Designing a minibinder against a Moraxella DUF4298 domain-containing protein

The site on this DUF4298 domain-containing protein from Moraxella mixes exposed aromatic rings with acidic side chains, spread over helices and loops. A binder has to cover the greasy parts without stranding nearby charges away from water. All structures and binding outcomes here are computed, and none has been measured.

Target sequence: MQQKISHYQALYREWLALQADNDKLMANLHRQNAITDELSAFYFNHHGQSDWQRYYEALENGADVDLTTDGEYSVMSQDTLWDMFCDERAFYERLSKFAQNRLHDLNNK

Starting 77-residue minibinder: SVLEEIRELLAAGRPKEARRVLRRWRYAHAGLSEAQIRRYDASPQDPFPVSLRRLSPENRARFWEARRIAGEWFLSQ

Backbone model:
Amino acid sequence: MQQKISHYQALYREWLALQADNDKLMANLHRQNAITDELSAFYFNHHGQSDWQRYYEALENGADVDLTTDGEYSVMSQDTLWDMFCDERAFYERLSKFAQNRLHDLNNK
Amino acid sequence: SVLEEIRELLAAGRPKEARRVLRRWRYAHAGLSEAQIRRYDASPQDPFPVSLRRLSPENRARFWEARRIAGEWFLSQ
């Protein structure tokens, strides 16, 4: 009895500690969403030519802009932000399926 | 056409494949060989591996129309 109760107490303690990491994850997702929204407004424009497209064409025409990064892909590459939006969508599809599967299990107890 | 293929892939929820189709289409119509395409794909930080000026005016317009279609899809999701 004592060893089983101690085991379950330790499991609950670990579950609580993991919740703090989950709160940090939620804060990071909120910040990523704000960043994505700003990049989306730059990259996609439903009123014709996006700012990204205008800048891309200016750079192709020889505009003198320093595009040096800190090792990450350039946002002025045709694929960098497109892939970021795909990755964001894929992440939320996985997260949504994970949440749905858990709720299904809980509801079928 | 490339625009129809892009629309079909987006409608099927495959935007990363739509990007790959558009990239391959762009390089092929710029007159690149498979070896040249592989070399440029190895330079992921280069924003201008192949100039749009190598495309015909009609194909440049198709490239930008494909991107507009994708933008509408992303914004509607």

The binder meets the site with helix 2, helix 4 and a long loop between them. Each variant is made from the best design so far, initially the starting one. Changes always name binder residues, and the partners they touch belong to the target.

R23K alters a helix 2 arginine that forms a salt bridge with target D79. The binder is predicted to perform like the starting design, which stays. Lysine keeps the bridge and packs against D79, so either positive side chain seems to serve.

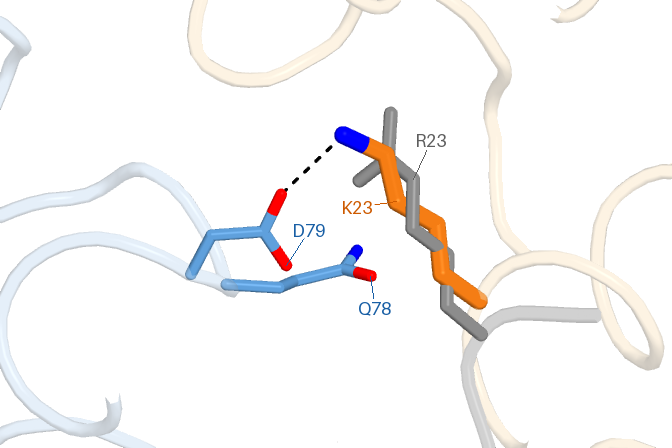
R23K near target Q78 and D79, with the old side chain gray, the new one orange and target residues blue. The close-ups each come from a single predicted structure, whose polar contacts are dashed; only those that persist from model to model count as bonds in the text.

R68E reverses the charge of a helix 4 residue with no lasting target contact. The predicted effect on binding is neutral, and the change is not kept. Glutamate rests on N45 and hydrogen bonds to the H47 backbone, but binder R67 and F74 lose contacts, which may cancel the gain.

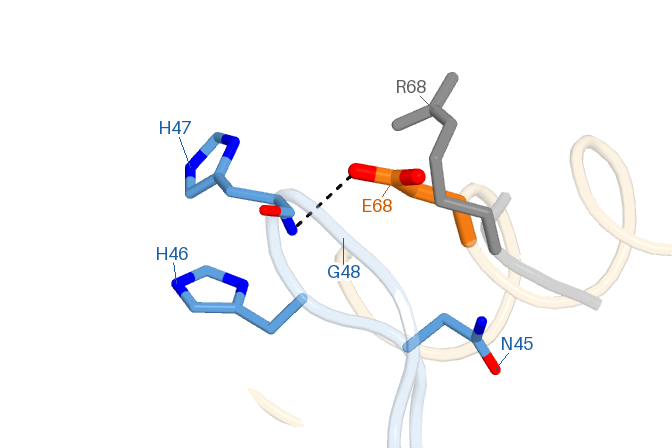
R68E with target N45, H46, H47 and G48.

P44G/R68E combines that reversal with replacement of a loop proline lying against target Y73. The modelled complex seems just as tightly bound, so the starting design remains. Glycine only grazes Y73, while E68 hydrogen bonds to N45. In this setting the proline appears dispensable.

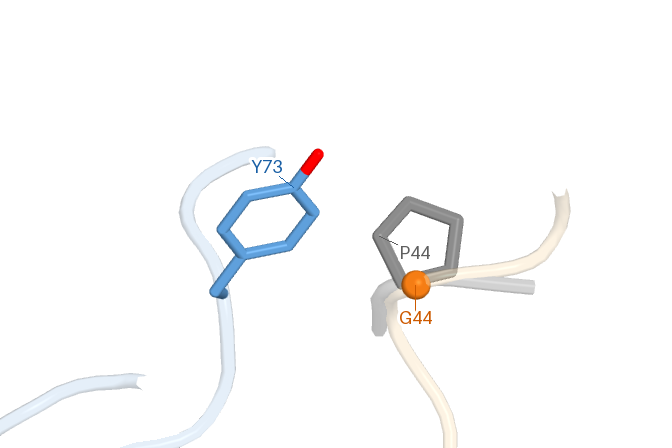
P44G beside target Y73.

A18N/F63M changes a helix 2 alanine that brushes target W82 and a helix 4 phenylalanine that rests on Q78. The variant looks like a far worse binder in the prediction and is dropped. Neither new residue holds a contact, and binder P15 loses its hold on W82 and C86. Crowding by asparagine or loss of the ring could be responsible.

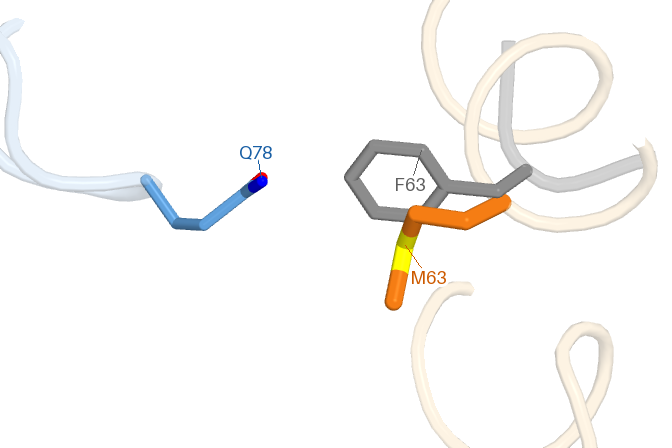
F63M beside target Q78.

R26K/R67N replaces two arginines. In helix 2, R26 hydrogen bonds to target Y56 and Q78. In helix 4, R67 lies against Y43 and W52 and hydrogen bonds to Y43 and the Q78 backbone. Against the starting design, the variant ranks lower for predicted binding and is set aside. K26 keeps only the bond to Q78, and N67 hardly reaches Y43. Both may be too short, though their effects cannot be separated.

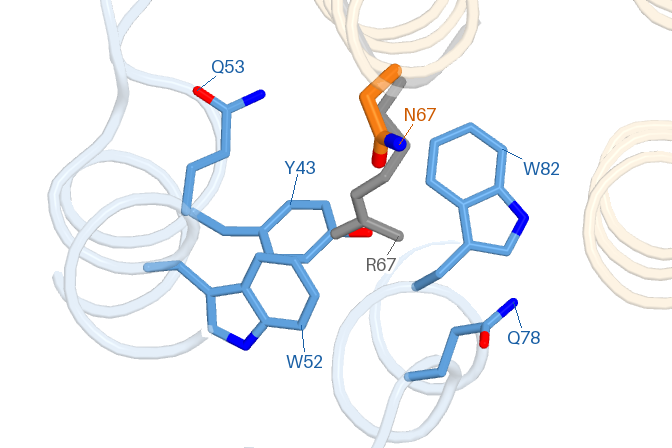
R67N among target Y43, W52, Q53, Q78 and W82.

F74L changes a helix 4 ring nestled among target F44, W82, F85 and C86. The binder is predicted to underperform the starting design, so phenylalanine stays. Leucine reaches only F44, suggesting that it is too small to fill this aromatic pocket.

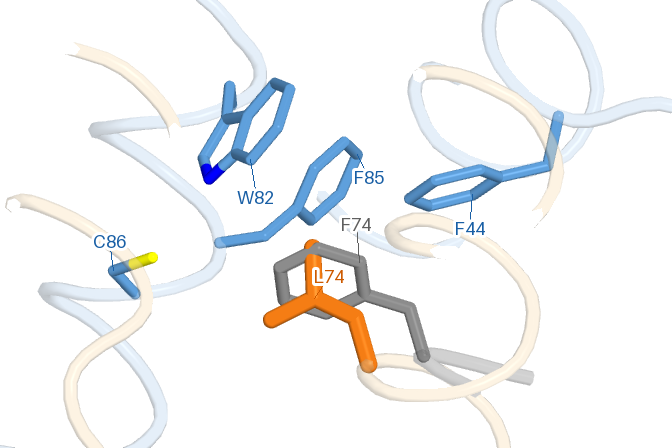
F74L with target F44, W82, F85 and C86.

G71L adds a side chain to helix 4 where glycine just brushes target F44. The computed effect is a reduction in binding, and the change is dropped. Leucine packs against F44, but binder R67 loses its hydrogen bond to the Q78 backbone. A purely greasy group here may disturb the polar contacts nearby.

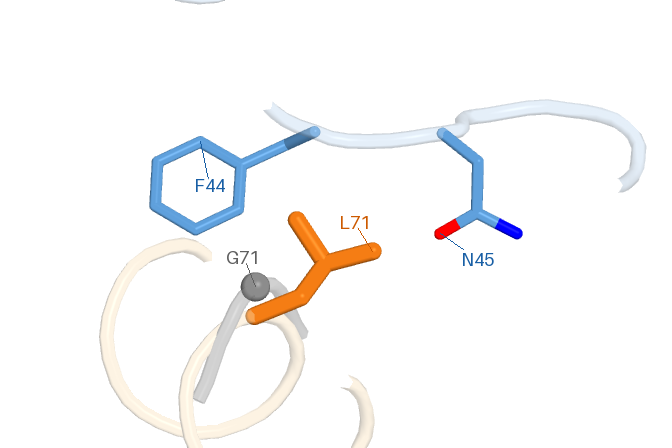
G71L near target F44 and N45.

P49L replaces a loop proline that has no steady contact with the target. The modelled complex seems more tightly bound, and this becomes the best design so far. Leucine makes no steady contact either, but binder D46 now rests on Q78 and forms a backbone hydrogen bond to S77, while some other contacts lapse. The benefit is probably indirect, with the loop settling differently once freed of the proline ring.

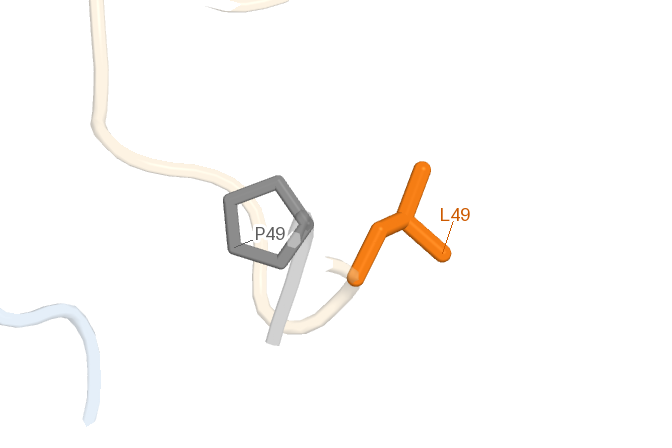
P49L, with no target residue close enough to be drawn.

L52M/R60H changes a loop leucine that lies on target Y56 and bonds through its backbone to E60, along with a helix 4 arginine that forms salt bridges to E57 and E60. It looks like a worse binder than the P49L design in the prediction and is not kept. The binder shifts, M52 packs on Y56 and E60, and H60 offers only a hydrogen bond to E60. Losing a positive charge beside these acids is a plausible cost.

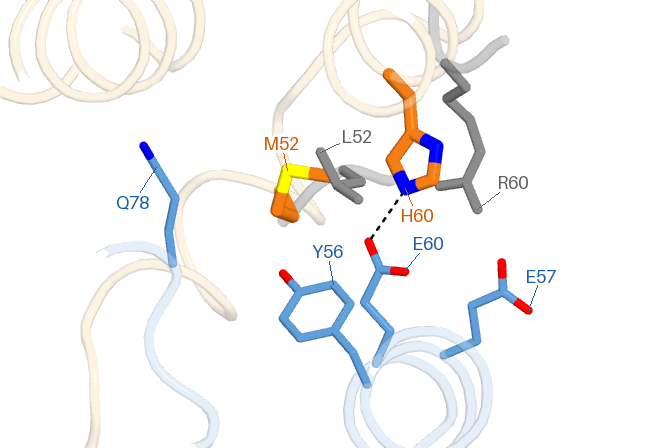
L52M/R60H with target Y56, E57, E60 and Q78.

R19Y/Q77Y replaces a helix 2 arginine that rests on target W82 and pairs with D79 and D83, and a final glutamine that touches R89. Against the best design so far, it ranks lower for predicted binding and is discarded. Y19 hydrogen bonds to Q78 and D79 and still covers W82, but it cannot form salt bridges, and Y77 finds no stable partner. Either loss could matter.

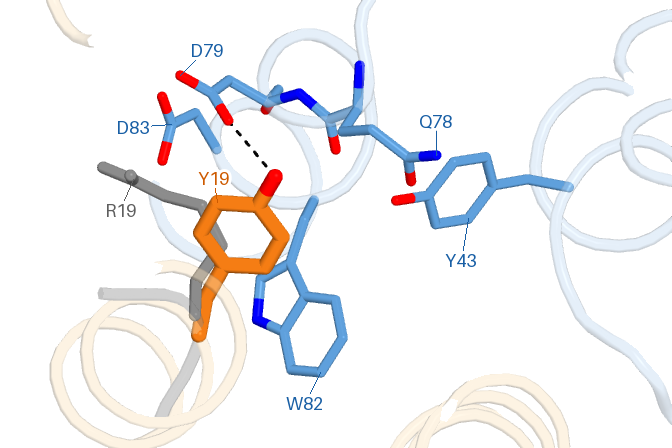
R19Y among target Y43, Q78, D79, W82 and D83.

P44G is tried alone on the P49L design, where the proline only grazes target Y73. The binder is predicted to underperform by a wide margin, so proline stays. Glycine grazes Y73 too, and direct contact explains little. Binder D46, however, loses its backbone bond to S77 and its packing on Q78. The change was tolerated alongside R68E with P49 present, so a loop lacking both prolines may be too floppy.

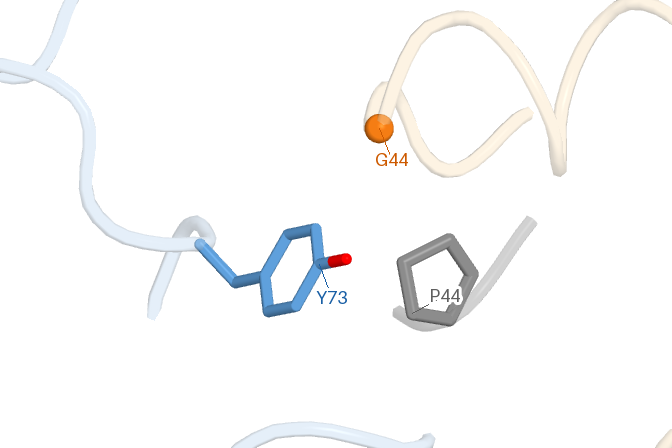
P44G beside target Y73, with the old binder laid onto the new pose.

L52R puts a charge in place of the loop leucine that touches target Y56 and E60. The predicted effect is neutral, and leucine is retained. Arginine only brushes G62, but the binder shifts and its R26 gains a hydrogen bond to Y56 and a salt bridge to E60, which may compensate.

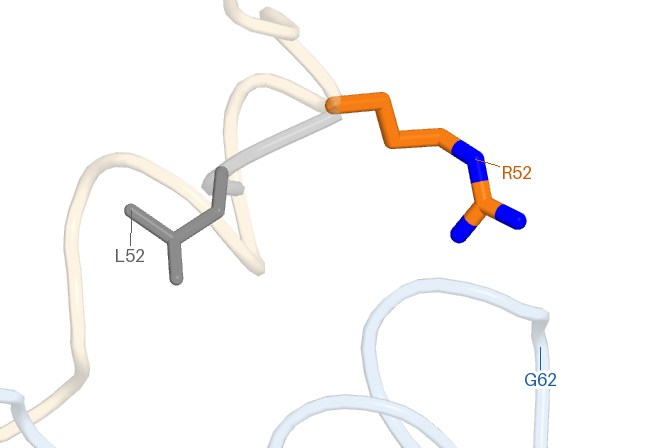
L52R near target G62, with the old binder laid onto the new pose.

P15E/F74I changes a helix 2 proline that contacts target W82 and C86, together with the phenylalanine in the aromatic pocket. The modelled complex seems far more loosely bound, and both changes are dropped. E15 preserves the proline's contacts, whereas I74 keeps F44 and W82 but misses F85 and C86. An underfilled pocket would agree with F74L, though a new acid near this acidic surface may also contribute.

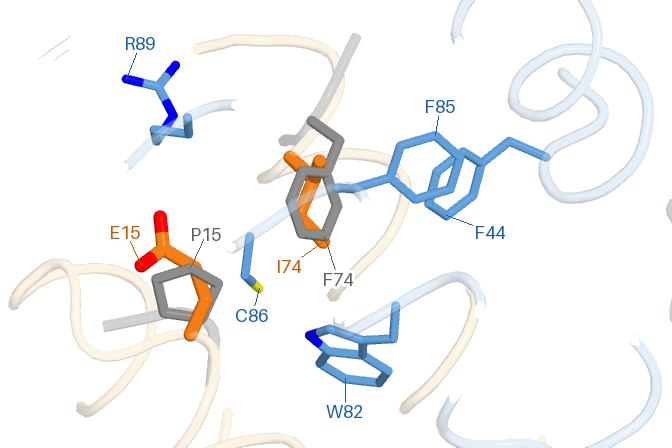
P15E/F74I with target F44, W82, F85, C86 and R89.

F74Y adds a hydroxyl to the same ring, among target F44, W82, F85 and C86. The variant looks like a worse binder in the prediction and is not kept. Tyrosine packs on S40, F44 and F85, leaving W82 and C86. Accommodating the hydroxyl probably displaces the ring, so aromatic character alone is not enough.

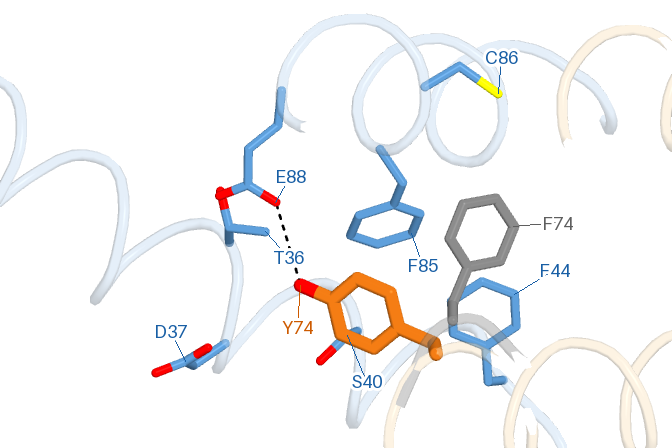
F74Y with nearby target residues including S40, F44, F85 and C86.

F63Y/R68Y alters the helix 4 ring on target Q78 and an arginine that now brushes N45. It ranks about equally with the P49L design for predicted binding and does not replace it. Y63 largely leaves Q78, while Y68 settles against N45 and H46. The effects may offset each other, or both may be small.

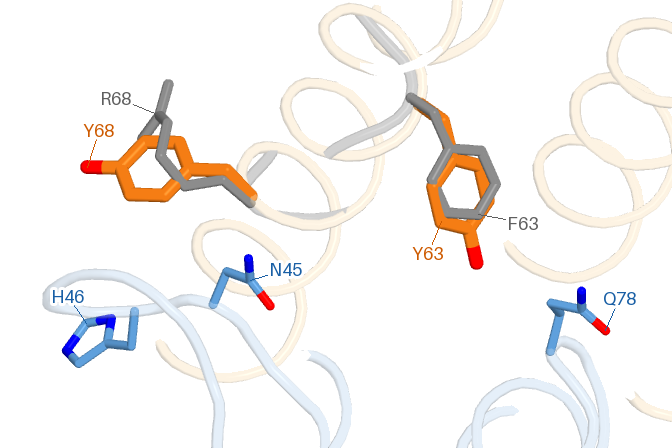
F63Y/R68Y with target N45, H46 and Q78.

R67K changes an arginine that now lies against target Y43, W52 and W82 and hydrogen bonds to Q78 and the Y43 backbone. The binder is predicted to underperform the best design so far, which stands. Lysine keeps Y43 and W52 but loses W82 and Q78. It may bring a charge into these rings without arginine's broader contacts to pay for it.

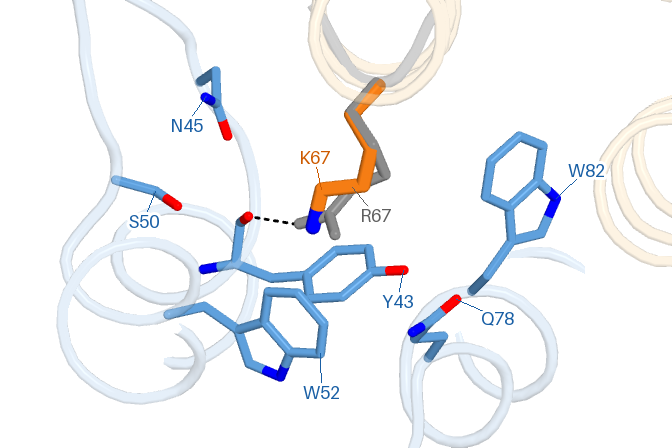
R67K with nearby target residues including Y43, W52, Q78 and W82.

Q45P/R67M replaces that arginine and a loop glutamine resting on target Y73. The computed effect on binding is an improvement, and both changes are carried forward. P45 has no steady contact and M67 packs on W52. The binder shifts, letting its R19 hydrogen bond to Y43 and its P15 pack on W82, though R19 gives up its salt bridge to D83. Proline may stiffen the loop and an uncharged methionine may suit the rings, but neither is tested alone.

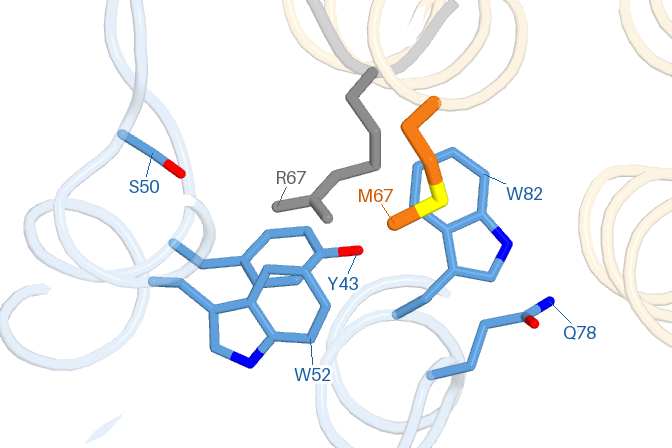
R67M with target Y43, S50, W52, Q78 and W82.

F48L/G71D changes a loop ring lying on target Y56, L59, E60 and L67, and the glycine that brushes F44 and W82. The modelled complex seems more tightly bound again, and this becomes the best design so far. L48 keeps L59 and E60, while binder P47 takes up the contact with L67. D71 packs on Y43 and F44 and hydrogen bonds to Y43, a bond that leucine's side chain could not offer earlier. That may help, but the gain belongs to the pair.

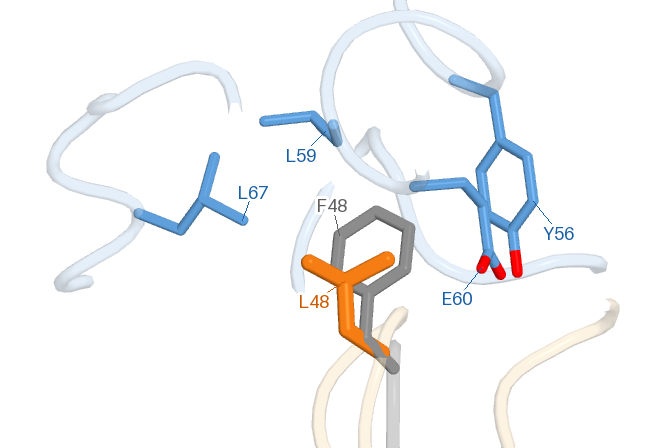
F48L with target Y56, L59, E60 and L67.

R53K/M67R changes a loop arginine that hydrogen bonds to target N61 and the E60 backbone, and the methionine now resting on W52 and Q78. Against the F48L/G71D design, it ranks lower for predicted binding and is dropped. K53 keeps those bonds, while R67 moves onto Y43 and W82 and binder R19 loses its bond to Y43. This hints that the returning arginine is the problem, although it is not isolated.

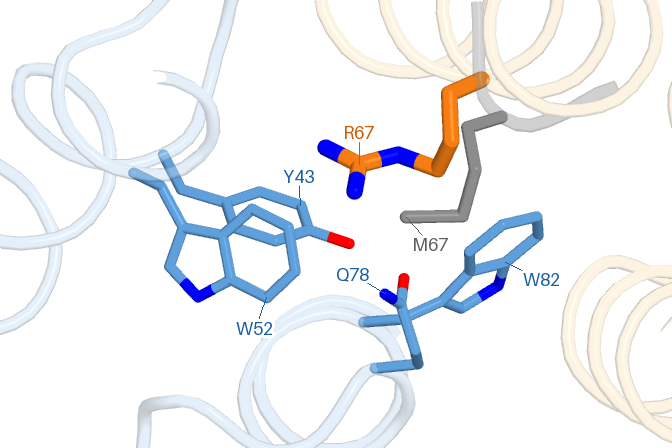
M67R with target Y43, W52, Q78 and W82.

The best design overall carries Q45P/F48L/P49L/R67M/G71D. It is predicted to bind far better than the starting design, with a confidently modelled interface.

Final sequence: SVLEEIRELLAAGRPKEARRVLRRWRYAHAGLSEAQIRRYDASPPDPLLVSLRRLSPENRARFWEAMRIADEWFLSQ

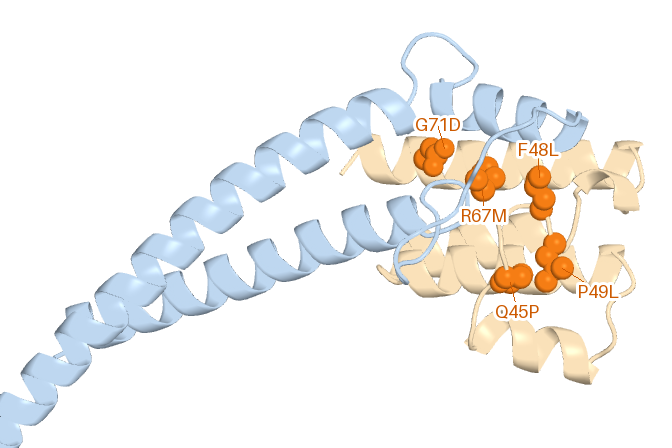
The final complex, with the target pale blue, the binder pale orange and side chains that differ from the start as orange spheres.

The predictions favor a binder that covers the target's aromatic rings and meets its acids with positive charge. The clearest preference is for phenylalanine at binder 74, among target F44, W82, F85 and C86. Leucine and tyrosine both do worse there, as does a variant containing isoleucine. Nearby, the best design places W64 on target W52 and Y56, an uncharged methionine at 67 against W52, and an aspartate at 71 bonded to Y43. Lysine at 67 and leucine at 71 are disfavored, at least in the backgrounds tried.

On helix 2, binder K16 pairs with target D87, and R19 and R23 pair with D79, with lysine also tolerated at 23. Binder R26 hydrogen bonds to Y56 and Q78. Variants that remove the arginine at 19, 26 or 60 all fare worse, though each carries a second change.

In the loop, binder P47, L48 and L52 cover the patch around target Y56, L59, E60 and L67, and shape seems to count as much as contact. The predictions favor leucine over proline at 49 and, once that change is made, argue against glycine at 44. Extra contacts at 68 bring no clear predicted gain.